# A minibinder against a Streptomyces NIPSNAP domain

The surface that the binder covered lay where a helical stretch of the target, a NIPSNAP domain-containing protein from Streptomyces, ran beside one of its strands. It mixed aromatic and aliphatic side chains with charged ones and with exposed backbone groups.

Target sequence: MSGVQVLDLVVLAHDDVEPWLRRWRAEYLPGARDRGMDVAGSWRSWTGPDTVAVRILWSLRDSGAFYAARSAAKRDPRVTEFWAHTDELAHERDRQVLQPMEAEAVTTEQPATEQPDTEGAPA

The starting binder had 67 residues in three helices: MLTREERYRRFRRRGRRKLRRILRRHGLEPSPELDALIDELLREAFDENGDDDFDYLIEEVAKVIIY

Modelled complex:
Amino acid sequence: MSGVQVLDLVVLAHDDVEPWLRRWRAEYLPGARDRGMDVAGSWRSWTGPDTVAVRILWSLRDSGAFYAARSAAKRDPRVTEFWAHTDELAHERDRQVLQPMEAEAVTTEQPATEQPDTEGAPA
Amino acid sequence: MLTREERYRRFRRRGRRKLRRILRRHGLEPSPELDALIDELLREAFDENGDDDFDYLIEEVAKVIIY
Repeated sequence: MSGVQVLDLVVLAHDDVEPWLRRWRAEYLPGARDRGMDVAGSWRSWTGPDTVAVRILWSLRDSGAFYAARSAAKRDPRVTEFWAHTDELAHERDRQVLQPMEAEAVTTEQPATEQPDTEGAPA
Repeated sequence: MLTREERYRRFRRRGRRKLRRILRRHGLEPSPELDALIDELLREAFDENGDDDFDYLIEEVAKVIIY
């Protein structure tokens, strides 16, 4: 039922961003798609005078697809090589599995947890 | 006296249980694909480190799966 979202972060010197994206599109993206990872969004932002954070959001069908993708990636030396090269360039790299929060649940004041005094009296 | 394989099977049983609990907290439901991945990673962890420092090793395996 529930899809899985994964967020990649790669922080690079500004001049490395476009060369890295070309390599990512050529060497990583096709395999990621074959493993069931779809690009759901991408962003860049400045994080310092000469540093840029690239963020890529992936969607996978479900947890099983996520595990299968991780297993397949673990066995593929091209995936290992791509990230090893990225680690030579990147100031920082991260990957997070995201748990969606509904916008209404986040922006709405939540009721206080049930308190024994207000609900504990028998009717 | 436990053989090395008997120690591994005990380590795996405990590791599977803890990893499933950790992964559920991250919103990742158990599945057959997870079982295969867990067994592979637990074997690697055990072969490299034995069964010393169980909690540390399981947290490191969880990081490999999640991050």

All structures and binding effects described here were model predictions, not experimental findings. Each variant was made from the running best and compared with it. Both chains began with a tyrosine at position 67, and the two are distinguished throughout.

## Glu44 to Tyr

Glu44, in the binder's second helix, formed a salt bridge with the target's Lys74. With tyrosine in its place, the binder was predicted to bind worse. The model found no reliable pose, so the loss of the negative charge beside the lysine was only a likely explanation.

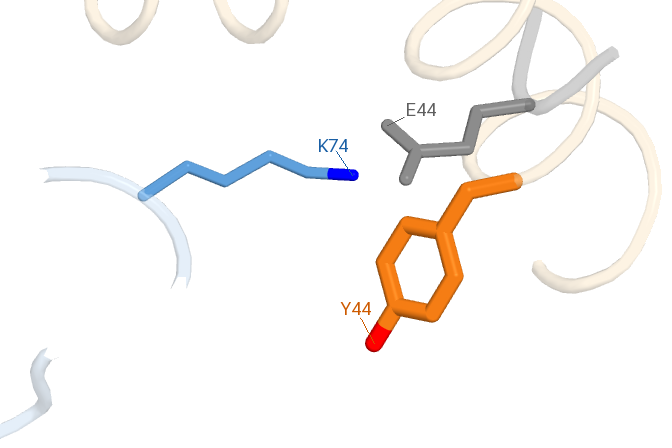
Glu44 to Tyr near target Lys74, with the old side chain in gray, the new one in orange and target residues in blue. Throughout, dashed lines are the polar contacts of just the one model drawn; the text goes by what most predictions agree on, which may be fewer bonds.

## Leu28 to Arg and Leu34 to Val

The binder's Leu28, in the loop after the first helix, rested against target Val4, Phe66 and Val97, and its backbone hydrogen-bonded to target Tyr67. Leu34, in the second helix, lay against that same tyrosine. Predicted affinity decreased when both were replaced, and the pose became uncertain. A charge in a hydrophobic patch or a shorter side chain at the tyrosine could each have been responsible.

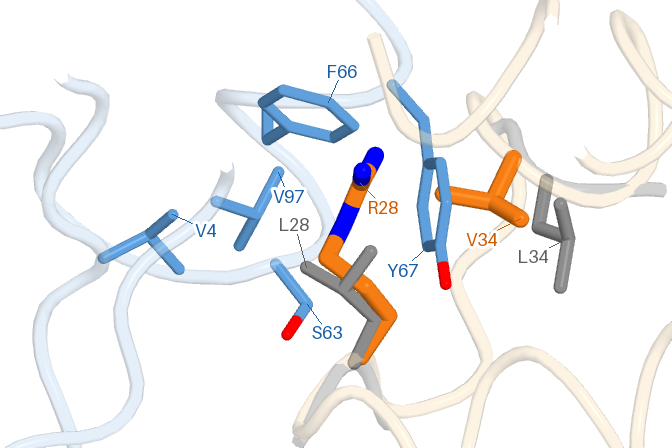
Leu28 to Arg and Leu34 to Val, overlaid on the earlier pose, with target Val4, Phe66, Tyr67 and Val97.

## Leu34 to Thr

The binder's Leu34, with its contact to target Tyr67, was next changed alone. The threonine variant was less likely to bind, by the model, and could not be placed with confidence. Shorter and more polar than leucine, threonine probably covered the aromatic ring less well.

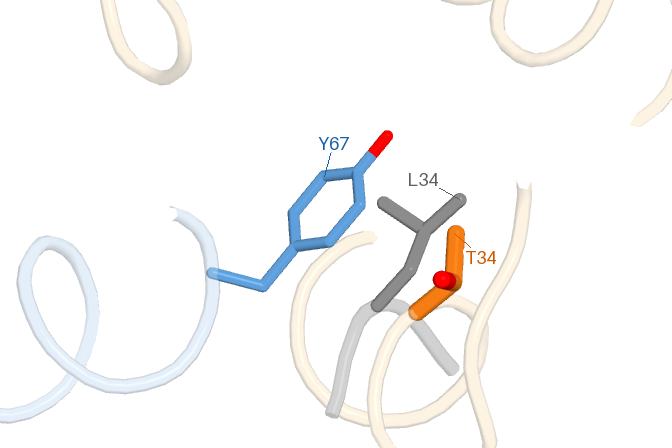
Leu34 to Thr beside target Tyr67.

## Glu40 to Arg

Glu40, a helical turn from Glu44 in the binder, lay along target Lys74 and also made a salt bridge with it. Arginine here was predicted to bind worse. No dependable pose emerged, but the charge reversal would be expected to turn attraction into repulsion.

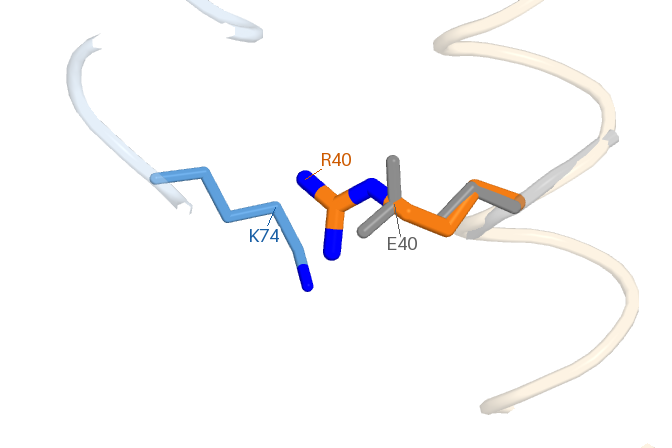
Glu40 to Arg, overlaid on the earlier pose, with target Lys74.

## His26 to Arg and Leu28 to Phe

His26, at the end of the binder's first helix, only grazed target Val97 and Gln99, while Leu28 occupied the hydrophobic patch around target Phe66. Predicted affinity increased with the two mutations, and this variant became the running best.

The binder shifted on the target. Arg26 formed a salt bridge with target Asp94 and a backbone-to-backbone hydrogen bond with Val97, and Phe28 nestled against target Phe66, Tyr67 and Val97. The binder's Glu29 traded its hydrogen bonds to target Ser63 and Tyr67 for contact with Gln99, and Glu33 left target Gly64. In the third helix, Val64 reached target Lys74 and Ile66 gained a backbone hydrogen bond to target Arg95. The larger ring plausibly suited the aromatic patch, although neither mutation was tested alone.

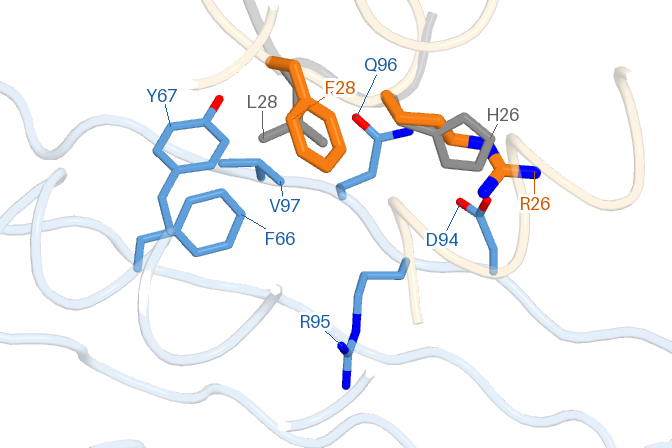
Leu28 to Phe and His26 to Arg, with the old binder overlaid on the new pose, near target Phe66, Tyr67, Asp94 and Val97.

## Phe28 to Val and Ile66 to Met

The binder's Phe28 sat among target Phe66, Tyr67 and Val97, and Ile66 both leaned on target Arg95 and bonded to it through the backbone. This variant was much less likely to bind, by the model, and had no trustworthy pose. Valine may have underfilled the patch, or flexible methionine may have supported the binder's tail less well than isoleucine.

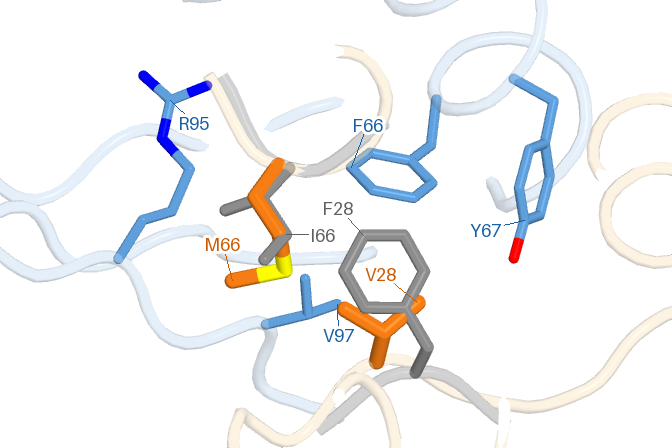
Phe28 to Val and Ile66 to Met, overlaid on the earlier pose, with target Phe66, Tyr67, Arg95 and Val97.

## Leu41 to Thr

Leu41, in the binder's second helix, pressed against target Lys74. Threonine at this position was predicted to bind far better, and the variant took over as the running best.

Thr41 still touched the lysine, and the new contacts appeared elsewhere. The binder's Leu37 now met target Arg70 and Lys74, and its terminal Tyr67 gained a backbone hydrogen bond to target Trp83. The smaller side chain may have let the binder settle more closely against the target.

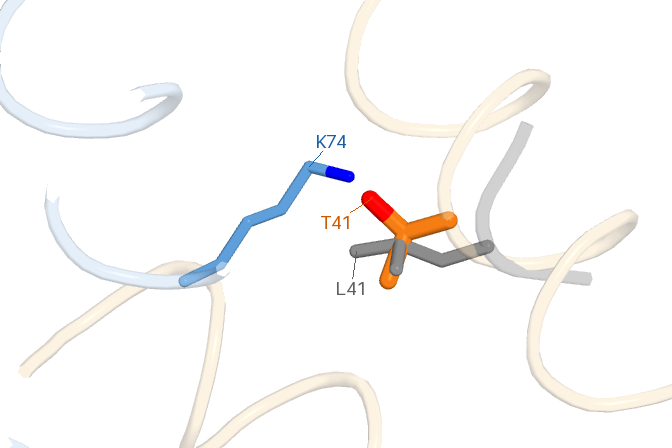
Leu41 to Thr beside target Lys74.

## Arg4 to Pro and Glu33 to Val

Arg4, early in the binder's first helix, had no lasting contact with the target, whereas Glu33, in the second, lay against target Tyr67. Predicted affinity decreased for the pair.

Pro4 stayed out of contact and Val33 still touched the tyrosine. However, the binder's Leu37 lost target Tyr67 and Arg70, and its own Tyr67 lost the bond to Trp83. The binder's Phe28 reached target Arg70, while Lys63 came close to the like-charged target Arg93. Valine may have changed how the helix sat, though proline could also have disturbed the fold.

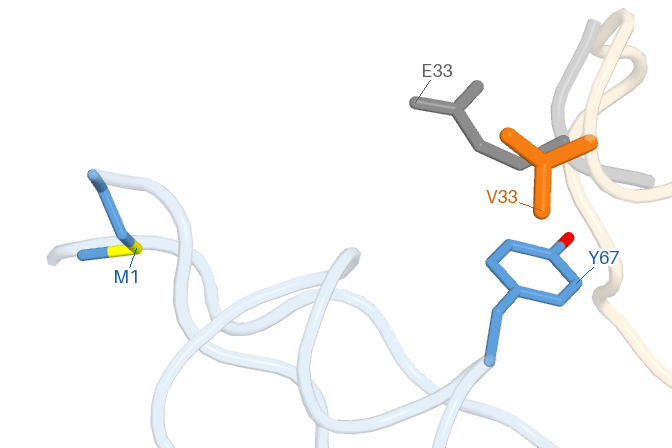
Glu33 to Val with target Met1 and Tyr67.

## Glu29 to Arg and Tyr67 to Phe

The binder's loop residue Glu29 touched target Gln99. Its Tyr67 lay against target Trp83, Arg93, Asp94 and Arg95, made backbone hydrogen bonds with Arg70, Trp83 and Arg95, and bonded through its hydroxyl to the Arg95 backbone. The double mutant was predicted to bind far worse, and its placement was unreliable. Removing the hydroxyl was one plausible cause, and adding positive charge near an arginine-rich surface was another.

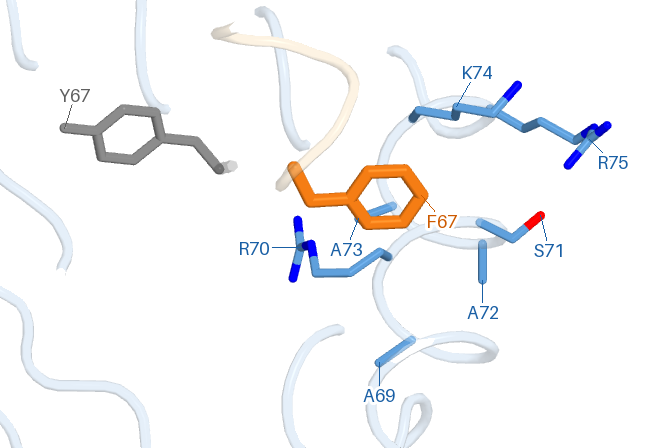
Tyr67 to Phe, overlaid on the earlier pose, with target residues Ala69 through Arg75.

## Leu34 to Met

In the running best, the binder's Leu34 still rested on target Tyr67. Methionine brought a large decrease in predicted affinity and left no convincing pose. Since methionine is also hydrophobic, this result and those for valine and threonine suggested that leucine's particular size and branching mattered.

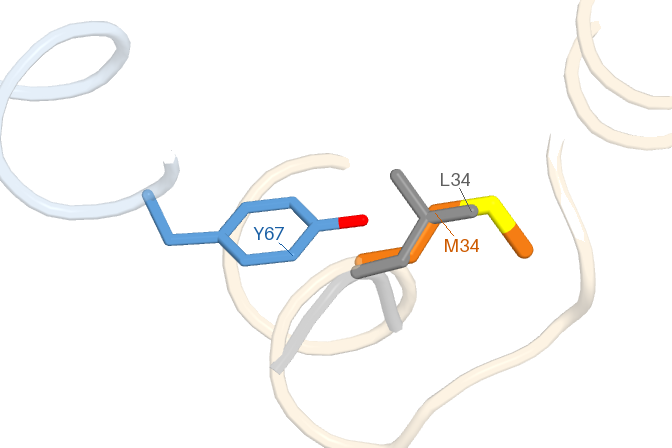
Leu34 to Met, overlaid on the earlier pose, with target Tyr67.

## Arg25 to Ala

Arg25, in the binder's first helix, made only glancing contact with target Gln96. Alanine left predicted affinity about the same, and the mutation was not carried forward. Ala25 brushed the glutamine just as lightly, so the long side chain apparently contributed little.

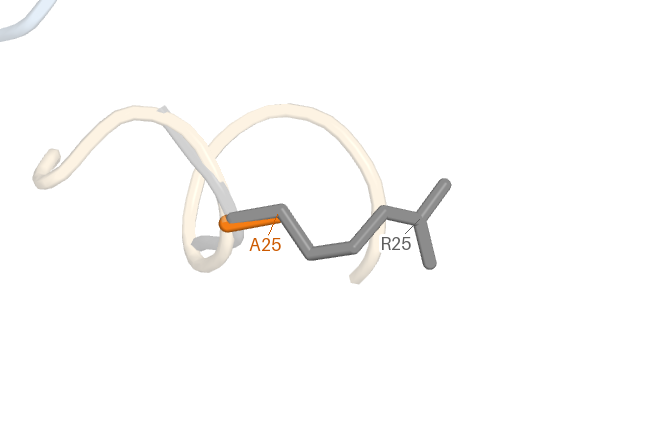
Arg25 to Ala, with no target residue near enough to be drawn.

## Tyr8 to Phe and Glu33 to Val

The binder's Tyr8, in the first helix, made no persistent target contact, and Glu33 lay against target Tyr67. With both mutated, the design was less likely to bind, by the model.

Phe8 remained out of contact, and much of the earlier Val33 pattern returned. Leu37 lost target Tyr67, the binder's tail lost its bond to target Trp83, Phe28 reached target Arg70, and Lys63 approached target Arg93. Arg26 also lost a hydrogen bond to the backbone of target Arg95. The repetition pointed to the shared valine, whose branching next to the backbone suits helices poorly.

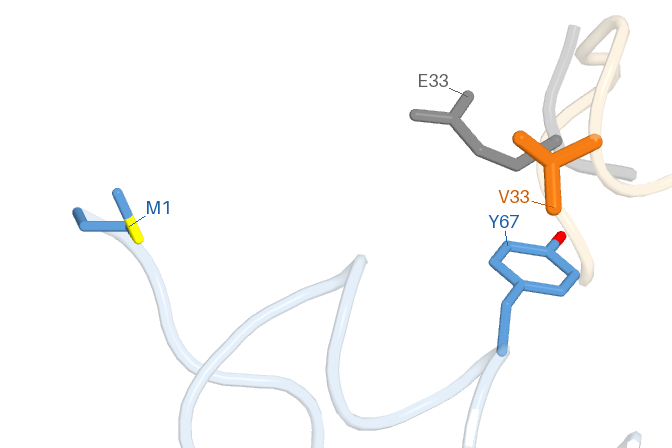
Glu33 to Val with target Met1 and Tyr67.

## Phe28 to Arg and Ile65 to Leu

The binder's Phe28 covered target Phe66, Tyr67 and Val97, while Ile65, in the third helix, made a backbone hydrogen bond with target Arg70. Predicted affinity decreased sharply, and the model could not settle on a pose. Leucine could in principle have kept a backbone bond, which made the charge in the hydrophobic patch the stronger suspect.

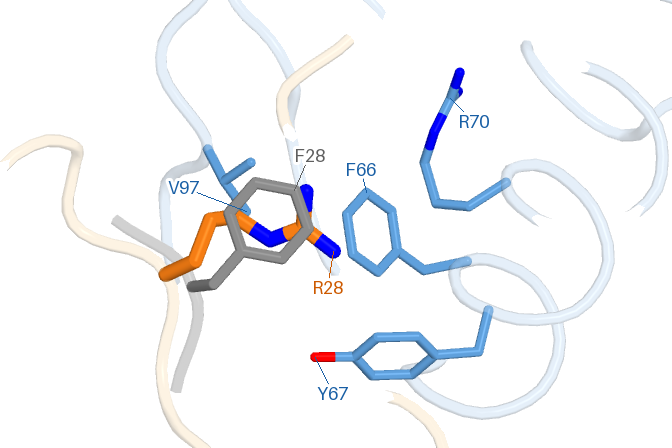
Phe28 to Arg, overlaid on the earlier pose, with target Phe66, Tyr67, Arg70 and Val97.

## Tyr8 to Phe and Arg26 to His

The binder's Tyr8 lay clear of the target. Arg26 formed a salt bridge with target Asp94 and hydrogen bonds with Arg95, Gln96 and Val97. The variant was predicted to bind better and became the running best.

His26 hydrogen-bonded to Asp94 and kept the bonds to the backbones of Arg95 and Val97. Phe8 made no steady contact, and the binder's Thr41 drew away from target Lys74. These contacts did not explain the gain, which could have come from either mutation. They did suggest that position 26 needed no salt bridge, and that the earlier gain with Arg26 had owed much to Phe28.

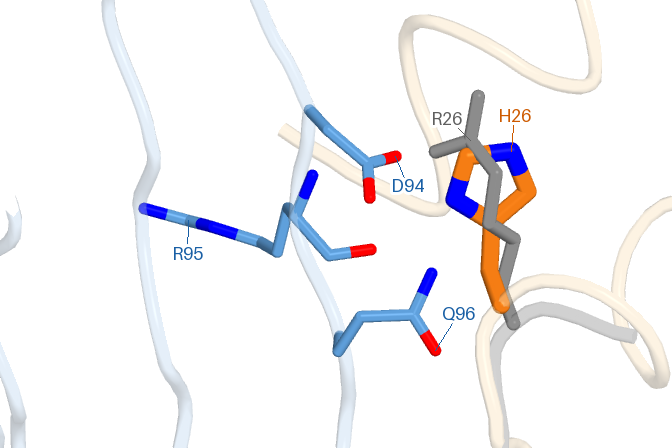
Arg26 to His with target Asp94, Arg95 and Gln96.

## Glu40 to Asp and Ile66 to Tyr

The binder's Glu40 paired with target Lys74, and Ile66 met target Arg95 through both side chain and backbone. Mutating them together made the design far less likely to bind, by the model.

Asp40 kept the salt bridge. Tyr66 kept the backbone bond but no longer lay against Arg95, and the binder's neighboring Tyr67 lost its bonds to target Trp83 and to the Arg95 backbone. The damage clustered at the tail, which implicated the bulky ring without clearing the aspartate.

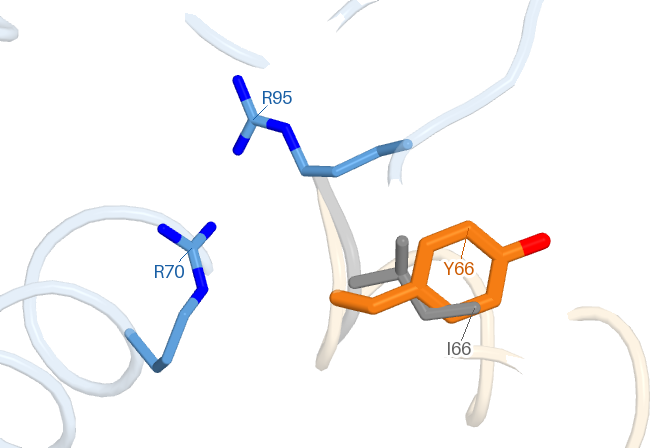
Ile66 to Tyr with target Arg70 and Arg95.

## Glu40 to Gln and Ile66 to Asn

The same binder residues, facing target Lys74 and Arg95, were next replaced with neutral amides. The result was predicted to bind much worse and lacked a credible pose. Glutamine could not form a salt bridge and asparagine offered little hydrophobic surface, so either could have contributed.

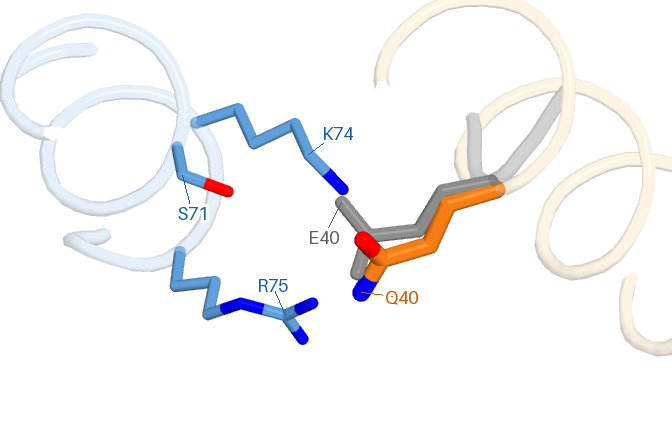
Glu40 to Gln, overlaid on the earlier pose, with target Ser71, Lys74 and Arg75.

## Gly27 to Lys and Leu37 to Ile

Gly27, in the binder's loop, skimmed target Gln96 and Val97, while Leu37 fitted among target Tyr67, Arg70 and Lys74. Predicted affinity fell steeply, and no pose was well supported. The loop may have needed glycine's backbone freedom, or isoleucine's different branching may have spoiled the fit.

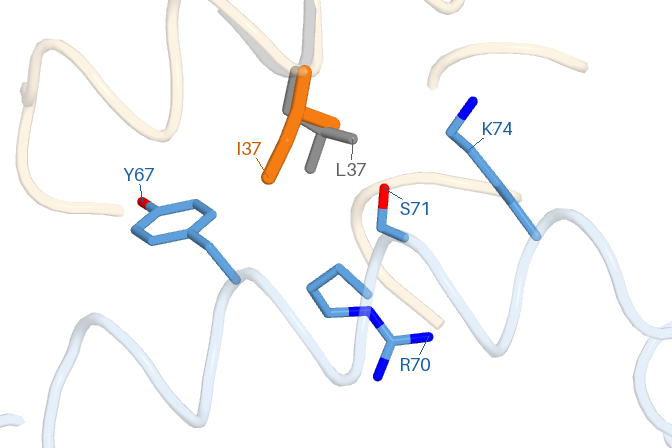
Leu37 to Ile, overlaid on the earlier pose, with target Tyr67, Arg70, Ser71 and Lys74.

## Glu33 to Phe and Glu40 to Asp

In the binder's second helix, Glu33 touched target Tyr67 and Glu40 paired with target Lys74. By the model, this variant was much less likely to bind, and its position on the target was uncertain. Aspartate had kept the salt bridge before, so crowding by phenylalanine was plausible. Both Asp40 variants had fared poorly, however, and its shorter reach may also have mattered.

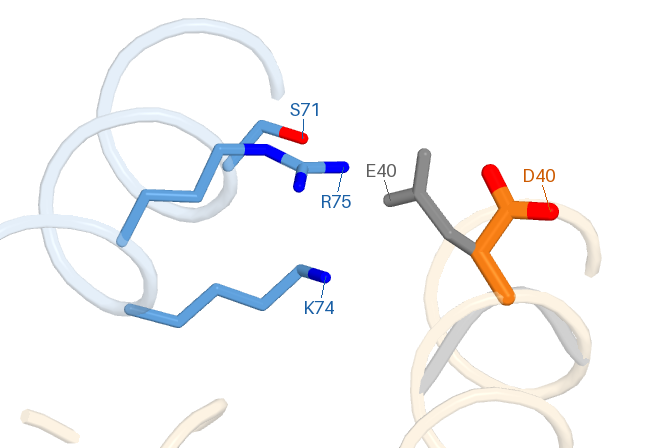
Glu40 to Asp, overlaid on the earlier pose, with target Ser71, Lys74 and Arg75.

## Glu40 to Gln and Tyr67 to Met

The binder's Glu40 held its salt bridge to target Lys74, and its Tyr67 lay between target Trp83 and the strand from Arg93 to Arg95. The pair of mutations was predicted to bind far worse.

Gln40 scarcely reached the lysine, although the binder's Thr41 regained contact with it. Met67 still touched Trp83 and Arg93 and kept backbone bonds with Arg70 and Arg95. It lost the bond to Trp83, the packing against Asp94 and Arg95, and the hydroxyl's hydrogen bond. Losses at both sites probably contributed.

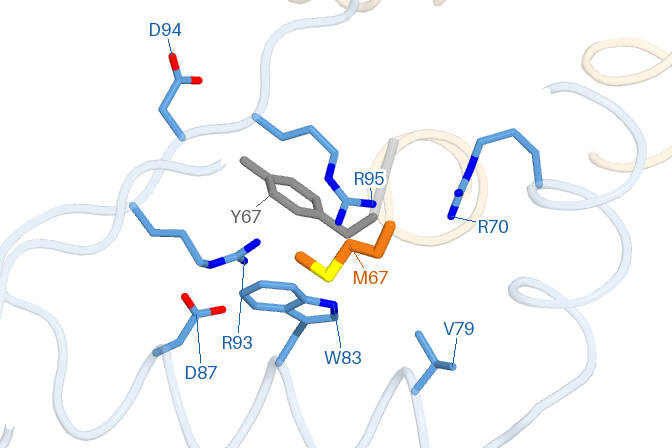
Tyr67 to Met with target Arg70, Trp83, Arg93, Asp94 and Arg95.

## The resulting design

The best design overall differed from the start by Tyr8 to Phe, Leu28 to Phe and Leu41 to Thr, with position 26 back at histidine. It was predicted to bind far better than the starting binder, and its interface was modelled with confidence.

Final sequence: MLTREERFRRFRRRGRRKLRRILRRHGFEPSPELDALIDETLREAFDENGDDDFDYLIEEVAKVIIY

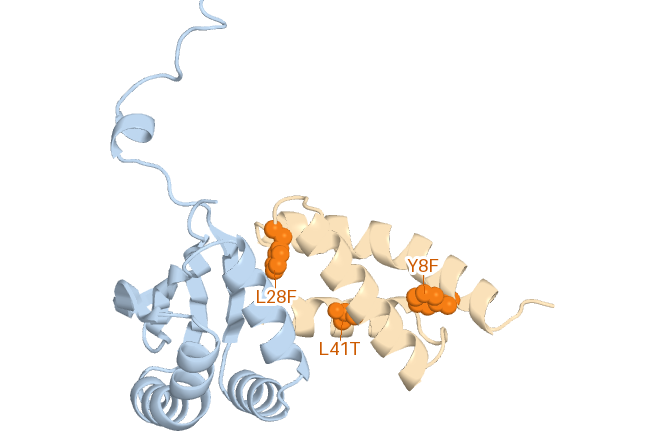
The final complex, with the target in pale blue, the binder in pale orange and side chains that differ from the start as orange spheres.

## What the target wanted from a binder

Around target Phe66, Tyr67 and Val97, the predictions favored hydrophobic side chains of particular shapes: phenylalanine at binder position 28 and leucines at 34 and 37. At target Lys74 they favored glutamates at binder positions 40 and 44, with the smaller threonine in place of leucine at 41, the clearest single gain.

Along the target's strand, they favored histidine at binder position 26 as a hydrogen-bonding partner for Asp94 and the Arg95 backbone. They also favored a tail of Ile66 and Tyr67, with the isoleucine on target Arg95 and the tyrosine offering both a ring and a hydroxyl near target Trp83 and Arg95. The binder's Arg25 side chain appeared dispensable.

The predictions disfavored replacing Leu34, reversing the charge of Glu40 or removing that of Glu44. With less certainty, because the mutations came in pairs, they also disfavored a charged or small residue at binder position 28, valine or phenylalanine at 33, and substitutions in the last two residues.